The target was a SmpA/OmlA domain-containing lipoprotein from Bacteroidota, possibly a single domain of it. Its binding site centred on a helix bearing aromatic, polar and charged side chains, together with neighbouring loops and strands.

Target sequence: MPCSNRKNILRHLRSLPVVFQLSIVLFSLISCNRKINFEKNKWDETTDPVFPSVYRPQMLEDLTTNHKLIGLSYKELVNFLGSPDYKELNSIVYNIVVDYGSDIDPVYYKKMEFSYSKDSVITSFRIMEWKK

The binder was an antibody Fv, whose heavy (HC) and light (LC) variable domains are each numbered sequentially.

Starting design: VH: QVQLVQSGAEVKKPGSSVKVSCKASGGTFSIYAVSWVRQAPGQGLEYLGYIDDLGIGINYNEKFKGRVTITADKSTSTAYMELSSLRSEDTAVYYCAREDFSFSSSGGGFDVWGQGTMVTVSS VL: DVVMTQSPLSLPVTLGQPASISCRSSQSLVDLNGDTSLNWFQQRPGQSPRRLIYKGSNRASGVPDRFSGSGSGTDFTLKISRVEAEDVGVYYCMQFRKTQSTFGQGTKLEIK

Here is the predicted structure of the unmutated complex.
Amino acid sequence: MPCSNRKNILRHLRSLPVVFQLSIVLFSLISCNRKINFEKNKWDETTDPVFPSVYRPQMLEDLTTNHKLIGLSYKELVNFLGSPDYKELNSIVYNIVVDYGSDIDPVYYKKMEFSYSKDSVITSFRIMEWKK
Amino acid sequence: QVQLVQSGAEVKKPGSSVKVSCKASGGTFSIYAVSWVRQAPGQGLEYLGYIDDLGIGINYNEKFKGRVTITADKSTSTAYMELSSLRSEDTAVYYCAREDFSFSSSGGGFDVWGQGTMVTVSS
Amino acid sequence: DVVMTQSPLSLPVTLGQPASISCRSSQSLVDLNGDTSLNWFQQRPGQSPRRLIYKGSNRASGVPDRFSGSGSGTDFTLKISRVEAEDVGVYYCMQFRKTQSTFGQGTKLEIK
């Protein structure tokens, strides 16, 4: 579970005994700090389309440092990562973390943006982060 | 359920061009990557190229680069393949096929095929 | 270019007997996720091709369980456990490891 999604986890846990709530929160905190290797099934896991997979933040370092992403075609990138979350004019975006806090608009997000050539070859990527 | 419906058969003279359409219908009207494949009489399948689901990224088989043009119109869910400088060797059935980029069922494409368009090139 | 080589190119089979079609690639078809980038297609006489097997071994929807795919790396096999009359046609392997897909030459399956 990503650290930025702790409020969402706690909302779902209200009906459980306190001992179970504490165990789940502790496990989530340990998992948030761990870096893991990229795995498509976990990267693409979703229970709610508003939120990216909780594993994406943990995989980001492996993805960006141990895999050659520049020079992939768009088709190869999508086969590797799955469908992008959205497309901009000249780029495609994967959400890494989105945290709404108690708002209807995000208070924090982290995104990975890929730029591509007119031949649909990935030319660069960047990690974008924003906080309120 | 998605269906791909292609334009009708064509008879062309050498040196001319042909433009085959492929319209996606049924199911969700989403943008799909569309590939083009041809089959000469009694021969195997030959990949021509594709256009991606962005509608702008294109890959061509190097054998046909310079003669084949692949385009798409998102507003009508229609892809097009145009082959220029036609020769008798270009006589074939031309197929379009969908590439499914769904991350949960990404089977590497060609899950839905059009009915085929016969293009005959003769003097 | 990734070259796909099928064998045999012609496969006469007695009705009810098994059939096996081999496909070899000039390069590994293992993708960045460790998945096999190889599909099998069936083309019945007078019809468009249809996908039988995707990612080396996964049966497409509506394909009878007598069809199976196996192999990895560069060597792949399509098996039909008991050939039926409707199985007559040409079978193609196709790689999609690279952006430009390529097909094998086809294997024509006929009933003796």

All structures and binding effects described here were predicted by computation, and none was measured.

## Candidate 1: HC L54Q

HC L54, in CDR-H2, rested against target Y74 and K87. With L54Q in place, the binder was predicted to hold the target far more loosely, and the start remained the working design. No reliable pose emerged, but a polar amide probably suited the tyrosine ring and the lysine's hydrocarbon stem less well than leucine.

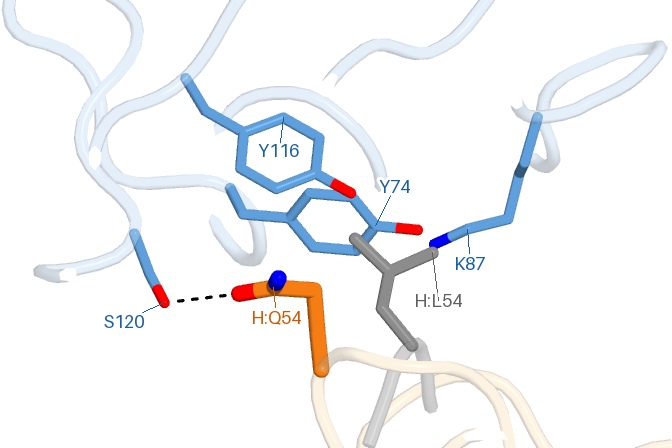
HC L54Q near target Y74, K87, Y116 and S120, with the old side chain gray, the new one orange and target residues blue. Each close-up shows one of several predicted models, with close polar atoms joined by dashes; the text follows the consensus of the predictions, so the two can differ.

## Candidate 2: HC G57E

HC G57, also in CDR-H2, only grazed target S120. The binder bearing G57E outperformed the working design in the prediction and replaced it. The glutamate lay against target Y74 and S120 and hydrogen-bonded to the K75 backbone, although HC F103 lost contact with target D44 and G82. The added side chain probably filled unused space and satisfied a backbone amide near the start of the helix.

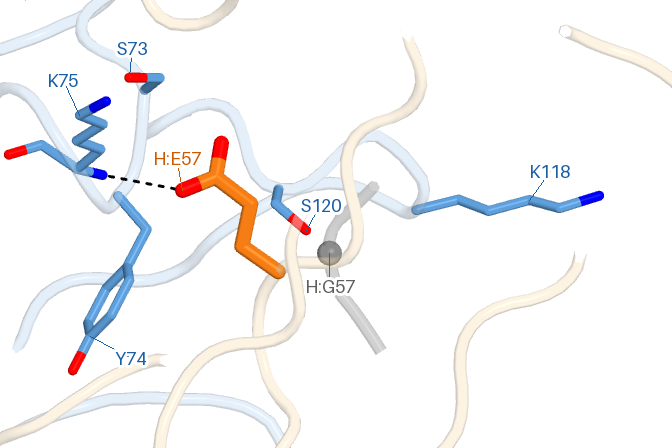
HC G57E beside target Y74, K75 and S120.

## Candidate 3: LC R97L

LC R97, in CDR-L3, scarcely reached target E76. On this prediction, R97L left binding about the same, and it was not kept. Leucine found no lasting partner, while HC F103 met target T46 and LC K55 approached the like-charged target K40. The arginine apparently contributed little at this stage.

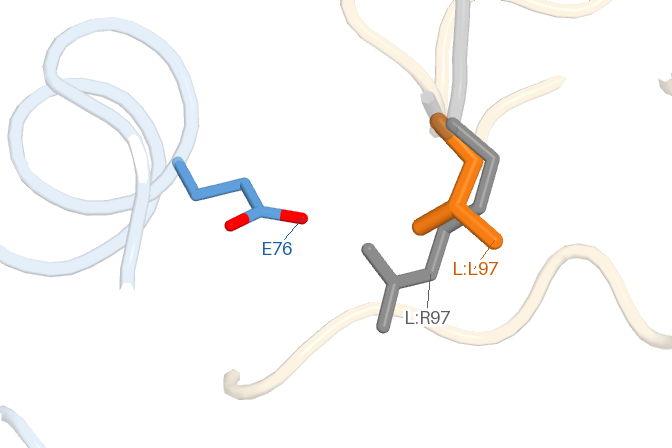
LC R97L near target E76.

## Candidate 4: HC I56W

HC I56, in CDR-H2, nestled among target Y74, K87 and Y116, its backbone hydrogen-bonded to S120. Set against the working design, I56W showed far inferior computed binding and was discarded. The complex could not be modelled with confidence; the indole was probably too bulky for the space isoleucine occupied.

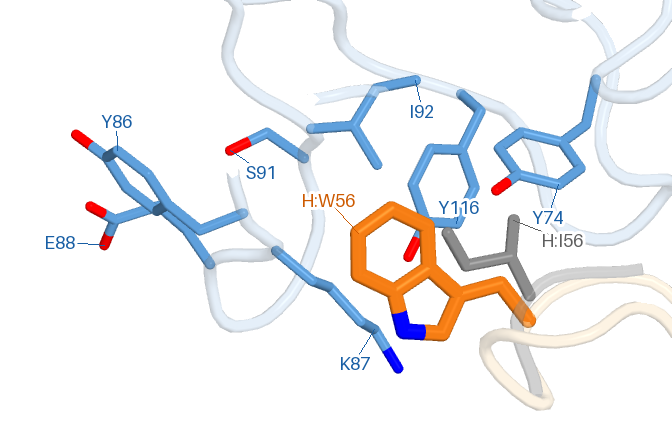
HC I56W laid onto the earlier pose, among target Y74, K87, E88 and Y116.

## Candidate 5: LC N33W

LC N33, in CDR-L1, touched target K40 and F80 and hydrogen-bonded to the backbone of N79 and F80. Once N33W was introduced, predicted binding became much looser, so asparagine stayed. No dependable pose was found. Tryptophan presumably crowded the site and could not reproduce the small amide's hydrogen bonds.

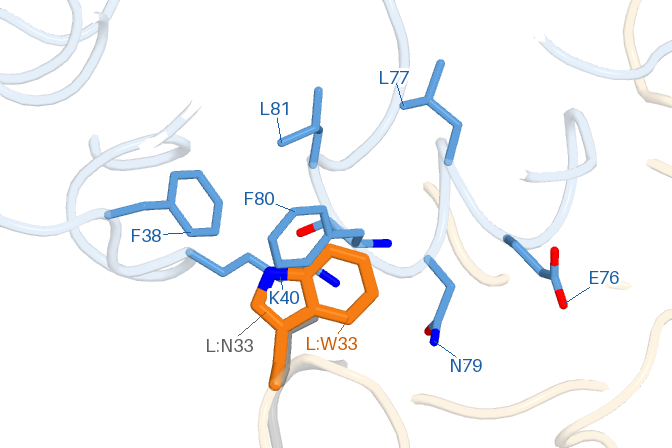
LC N33W laid onto the earlier pose, near target K40, N79 and F80.

## Candidate 6: LC N33I

N33I put a smaller hydrophobic residue where the same asparagine met target K40, N79 and F80. This binder was predicted to fall far short of the working design and was dropped. Its placement was uncertain, but isoleucine has no side-chain hydrogen-bonding group, which suggested that polarity mattered here as well as size.

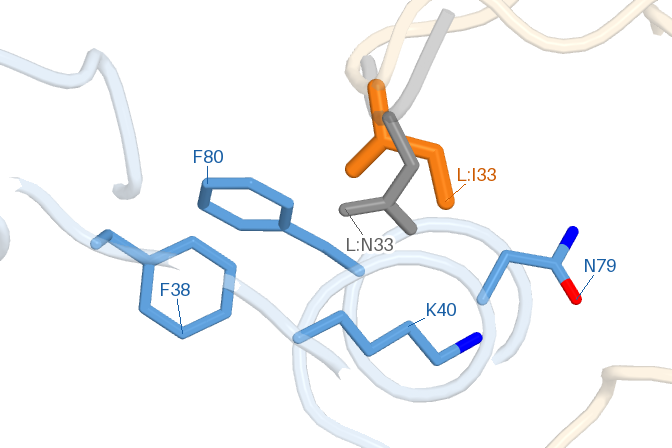
LC N33I beside target F38, K40, N79 and F80.

## Candidate 7: LC D31P

LC D31, in CDR-L1, hydrogen-bonded to target N79. By the prediction, D31P made binding much weaker, and it was rejected. The model settled on no trustworthy pose. Proline could not supply the aspartate's hydrogen bond and may also have distorted the loop carrying LC N33.

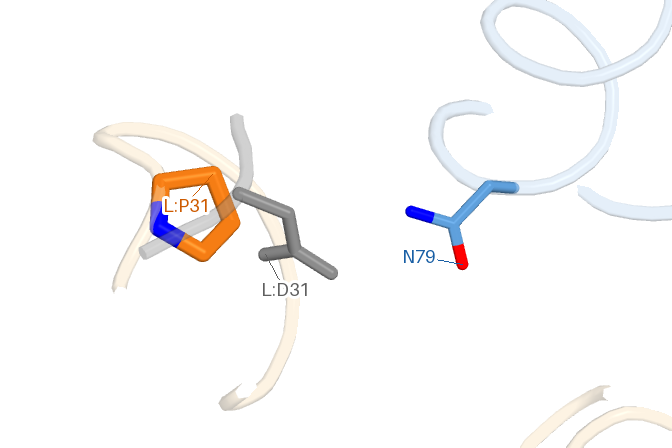
LC D31P laid onto the earlier pose, near target N79.

## Candidate 8: HC I31N+Y50E+F103Q

HC I31 (CDR-H1) brushed target S83, HC Y50 (CDR-H2) leaned on target K75, and HC F103 (CDR-H3) skimmed target N79. Compared with the working design, I31N+Y50E+F103Q had superior predicted binding, and all three substitutions were carried forward.

HC N31 now touched and hydrogen-bonded to target S83, HC E50 formed a salt bridge with target K75, and HC Q103 rested on target D44. HC E57 also gained a hydrogen bond to the target Y74 backbone. Polar side chains may have suited these polar partners, but this comparison could credit no single substitution.

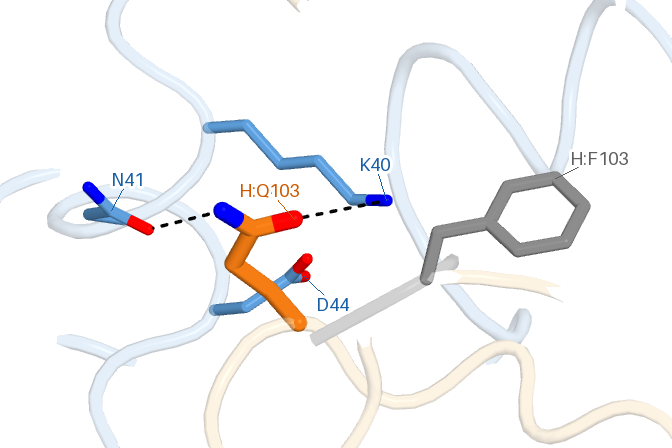
HC F103Q near target K40, N41 and D44, with the old binder laid onto the new pose.

## Candidate 9: HC Q103H

HC Q103 lay against target D44. With Q103H, the binder was expected to bind about as before, and glutamine was retained. Histidine made only glancing contact with D44, suggesting that close packing there was dispensable.

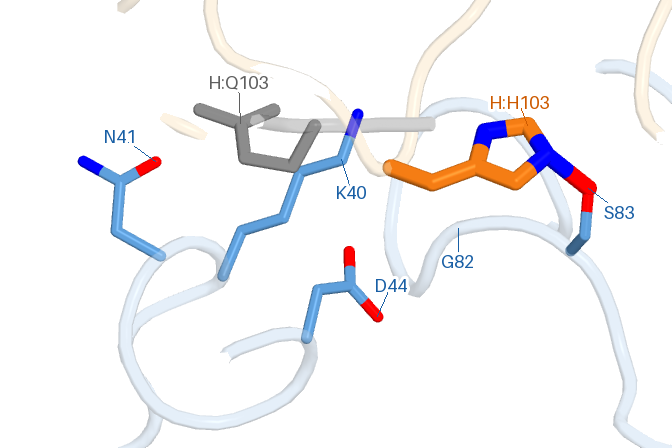
HC Q103H near target K40, D44 and G82.

## Candidate 10: HC E50Y

E50Y restored tyrosine in place of the glutamate that packed and paired with target K75. This binder was predicted to outperform the working design and succeeded it. Tyrosine kept the packing without the salt bridge. HC F101 gained contact with target Y74 and K75, and the HC S102 backbone hydrogen-bonded to target K40, while HC N31 let go of target S83.

The ring may have organized the packing around K75 better than a charge did. Candidate 8's gain therefore probably came from I31N, F103Q or both.

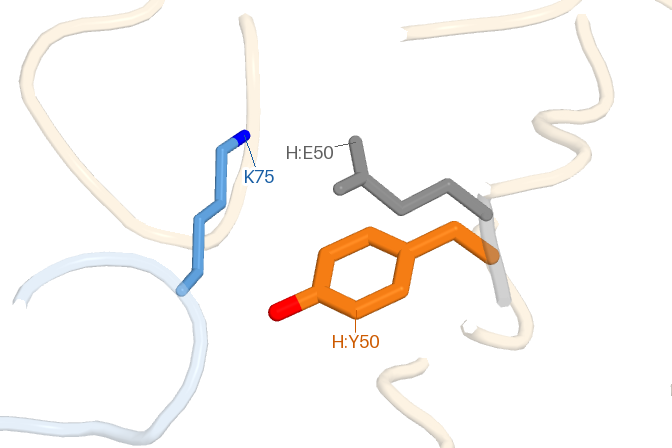
HC E50Y beside target K75.

## Candidate 11: LC N33Y

LC N33 still contacted target K40 and F80 and bonded to the backbone of N79 and F80. Against the working design, the computed binding of N33Y was far inferior, and it was set aside. No convincing pose resulted. Tyrosine's hydroxyl probably sat too far out to replace the amide, consistent with a need for compact hydrogen bonding.

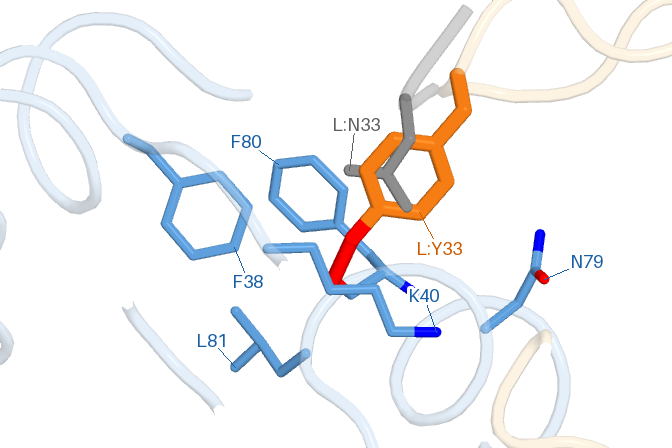
LC N33Y near target K40, N79 and F80.

## Candidate 12: HC F101S

HC F101, in CDR-H3, covered target Y74, K75 and V78. Once F101S was made, the binder was predicted to bind far more loosely, so phenylalanine stayed. Serine hardly reached V78, and the likely cost was the loss of hydrophobic packing along the helix.

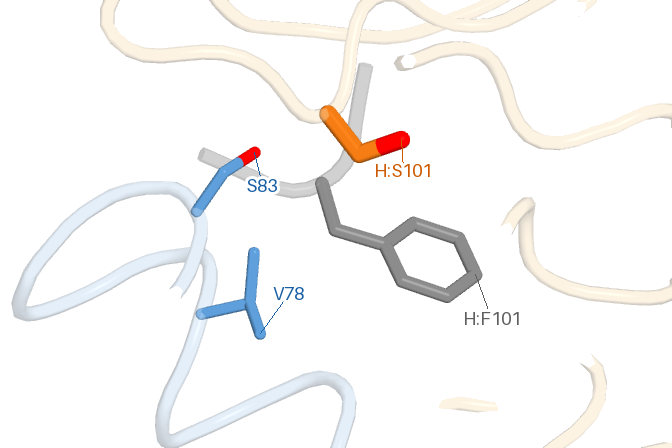
HC F101S near target V78 and S83, with the old binder laid onto the new pose.

## Candidate 13: HC Y50M + HC S102F + LC T99H

HC Y50 touched target K75. HC S102 (CDR-H3) touched target G82 and bonded through its backbone to K40, while the backbone of LC T99 (CDR-L3) hydrogen-bonded to target K75. The binder bearing Y50M+S102F+T99H greatly underperformed the working design in the prediction and was not kept.

HC M50 had no stable contact, and LC H99 only brushed target S73 and K75. HC F102 kept the backbone bond and spread over target V78, S83 and P84. Elsewhere, HC Q103 reached target N79 and HC E57 lost its packing against target Y74. Losses around Y74 and K75 may have outweighed the gains, but no substitution could be blamed alone.

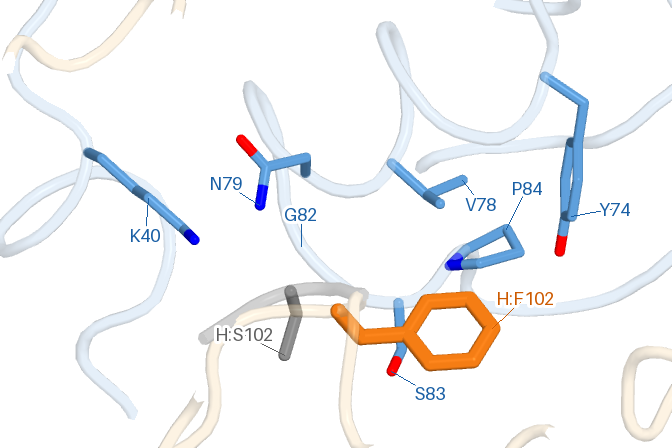
HC S102F among target K40, V78, S83 and P84.

## Candidate 14: LC T99I

LC T99 engaged target K75 through a backbone hydrogen bond. On this prediction, T99I made binding stronger, and it entered the working design. Isoleucine instead rested on target S73. HC D52 and D53 gained salt bridges to target K87, and HC E57 met target Y116. Meanwhile, HC Y50 left target K75, and HC D52 and I56 left target Y74. The benefit may have come from local nonpolar packing, the rearranged CDR-H2 contacts or both.

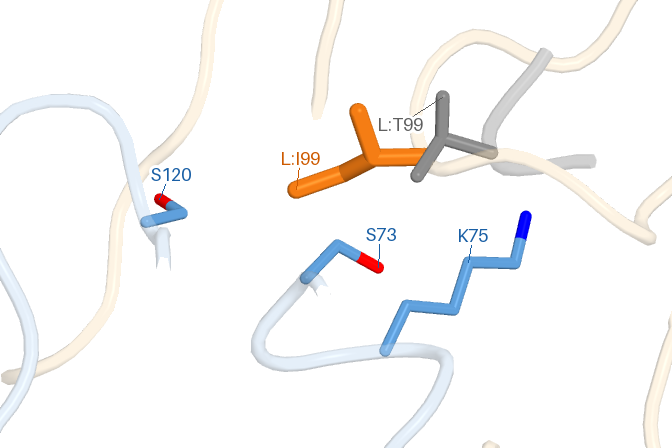
LC T99I near target S73, K75 and S120.

## Candidate 15: LC L32E

LC L32, in CDR-L1, sat against target L72 and F80. Set beside the working design, L32E showed inferior predicted binding and was rejected. Glutamate retained only the F80 contact, and the pose shifted, undoing the HC contact changes that had accompanied T99I. A carboxylate was probably a poor match for this hydrophobic patch.

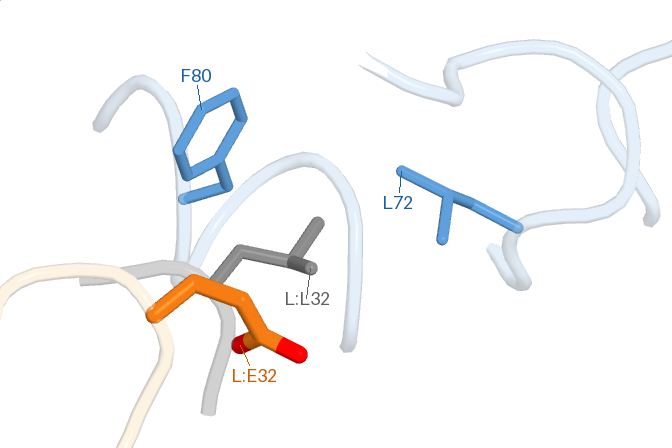
LC L32E beside target L72 and F80.

## The resulting design

The best design overall was candidate 14, carrying HC I31N+G57E+F103Q and LC T99I. Its predicted binding was far better than that of the start, and its interface was modelled with confidence.

Final design: VH: QVQLVQSGAEVKKPGSSVKVSCKASGGTFSNYAVSWVRQAPGQGLEYLGYIDDLGIEINYNEKFKGRVTITADKSTSTAYMELSSLRSEDTAVYYCAREDFSQSSSGGGFDVWGQGTMVTVSS VL: DVVMTQSPLSLPVTLGQPASISCRSSQSLVDLNGDTSLNWFQQRPGQSPRRLIYKGSNRASGVPDRFSGSGSGTDFTLKISRVEAEDVGVYYCMQFRKIQSTFGQGTKLEIK

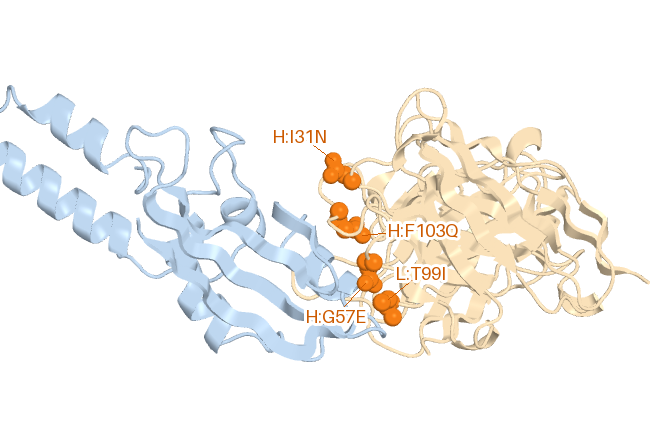
The whole final complex, with the target pale blue, the binder pale orange and side chains that differ from the start as orange spheres.

The predictions favored hydrophobic packing supported by well-placed polar groups. On the HC, this meant an aromatic F101 over target Y74, K75 and V78, medium-sized aliphatic L54 and I56 against target K87, and a glutamate at 57 reaching target Y74, Y116 and S120. Tyrosine was preferred to glutamate at HC 50. Acidic HC D52 and D53 paired with target K87, and HC E99 with target K75, although these positions were never varied.

On the LC, the predictions favored compact hydrogen-bonding D31 and N33 at target N79 and F80, nonpolar L32 over target L72 and F80, and isoleucine at 99 against target S73. HC 103 tolerated histidine, and LC 97 tolerated leucine in an earlier design, though its arginine paired with target E76 in the final model. The changes to avoid, on these predictions, were extra bulk at HC 56, hydrophobic or aromatic residues at LC 33, proline at LC 31, and polar or charged replacements for HC L54, HC F101 and LC L32.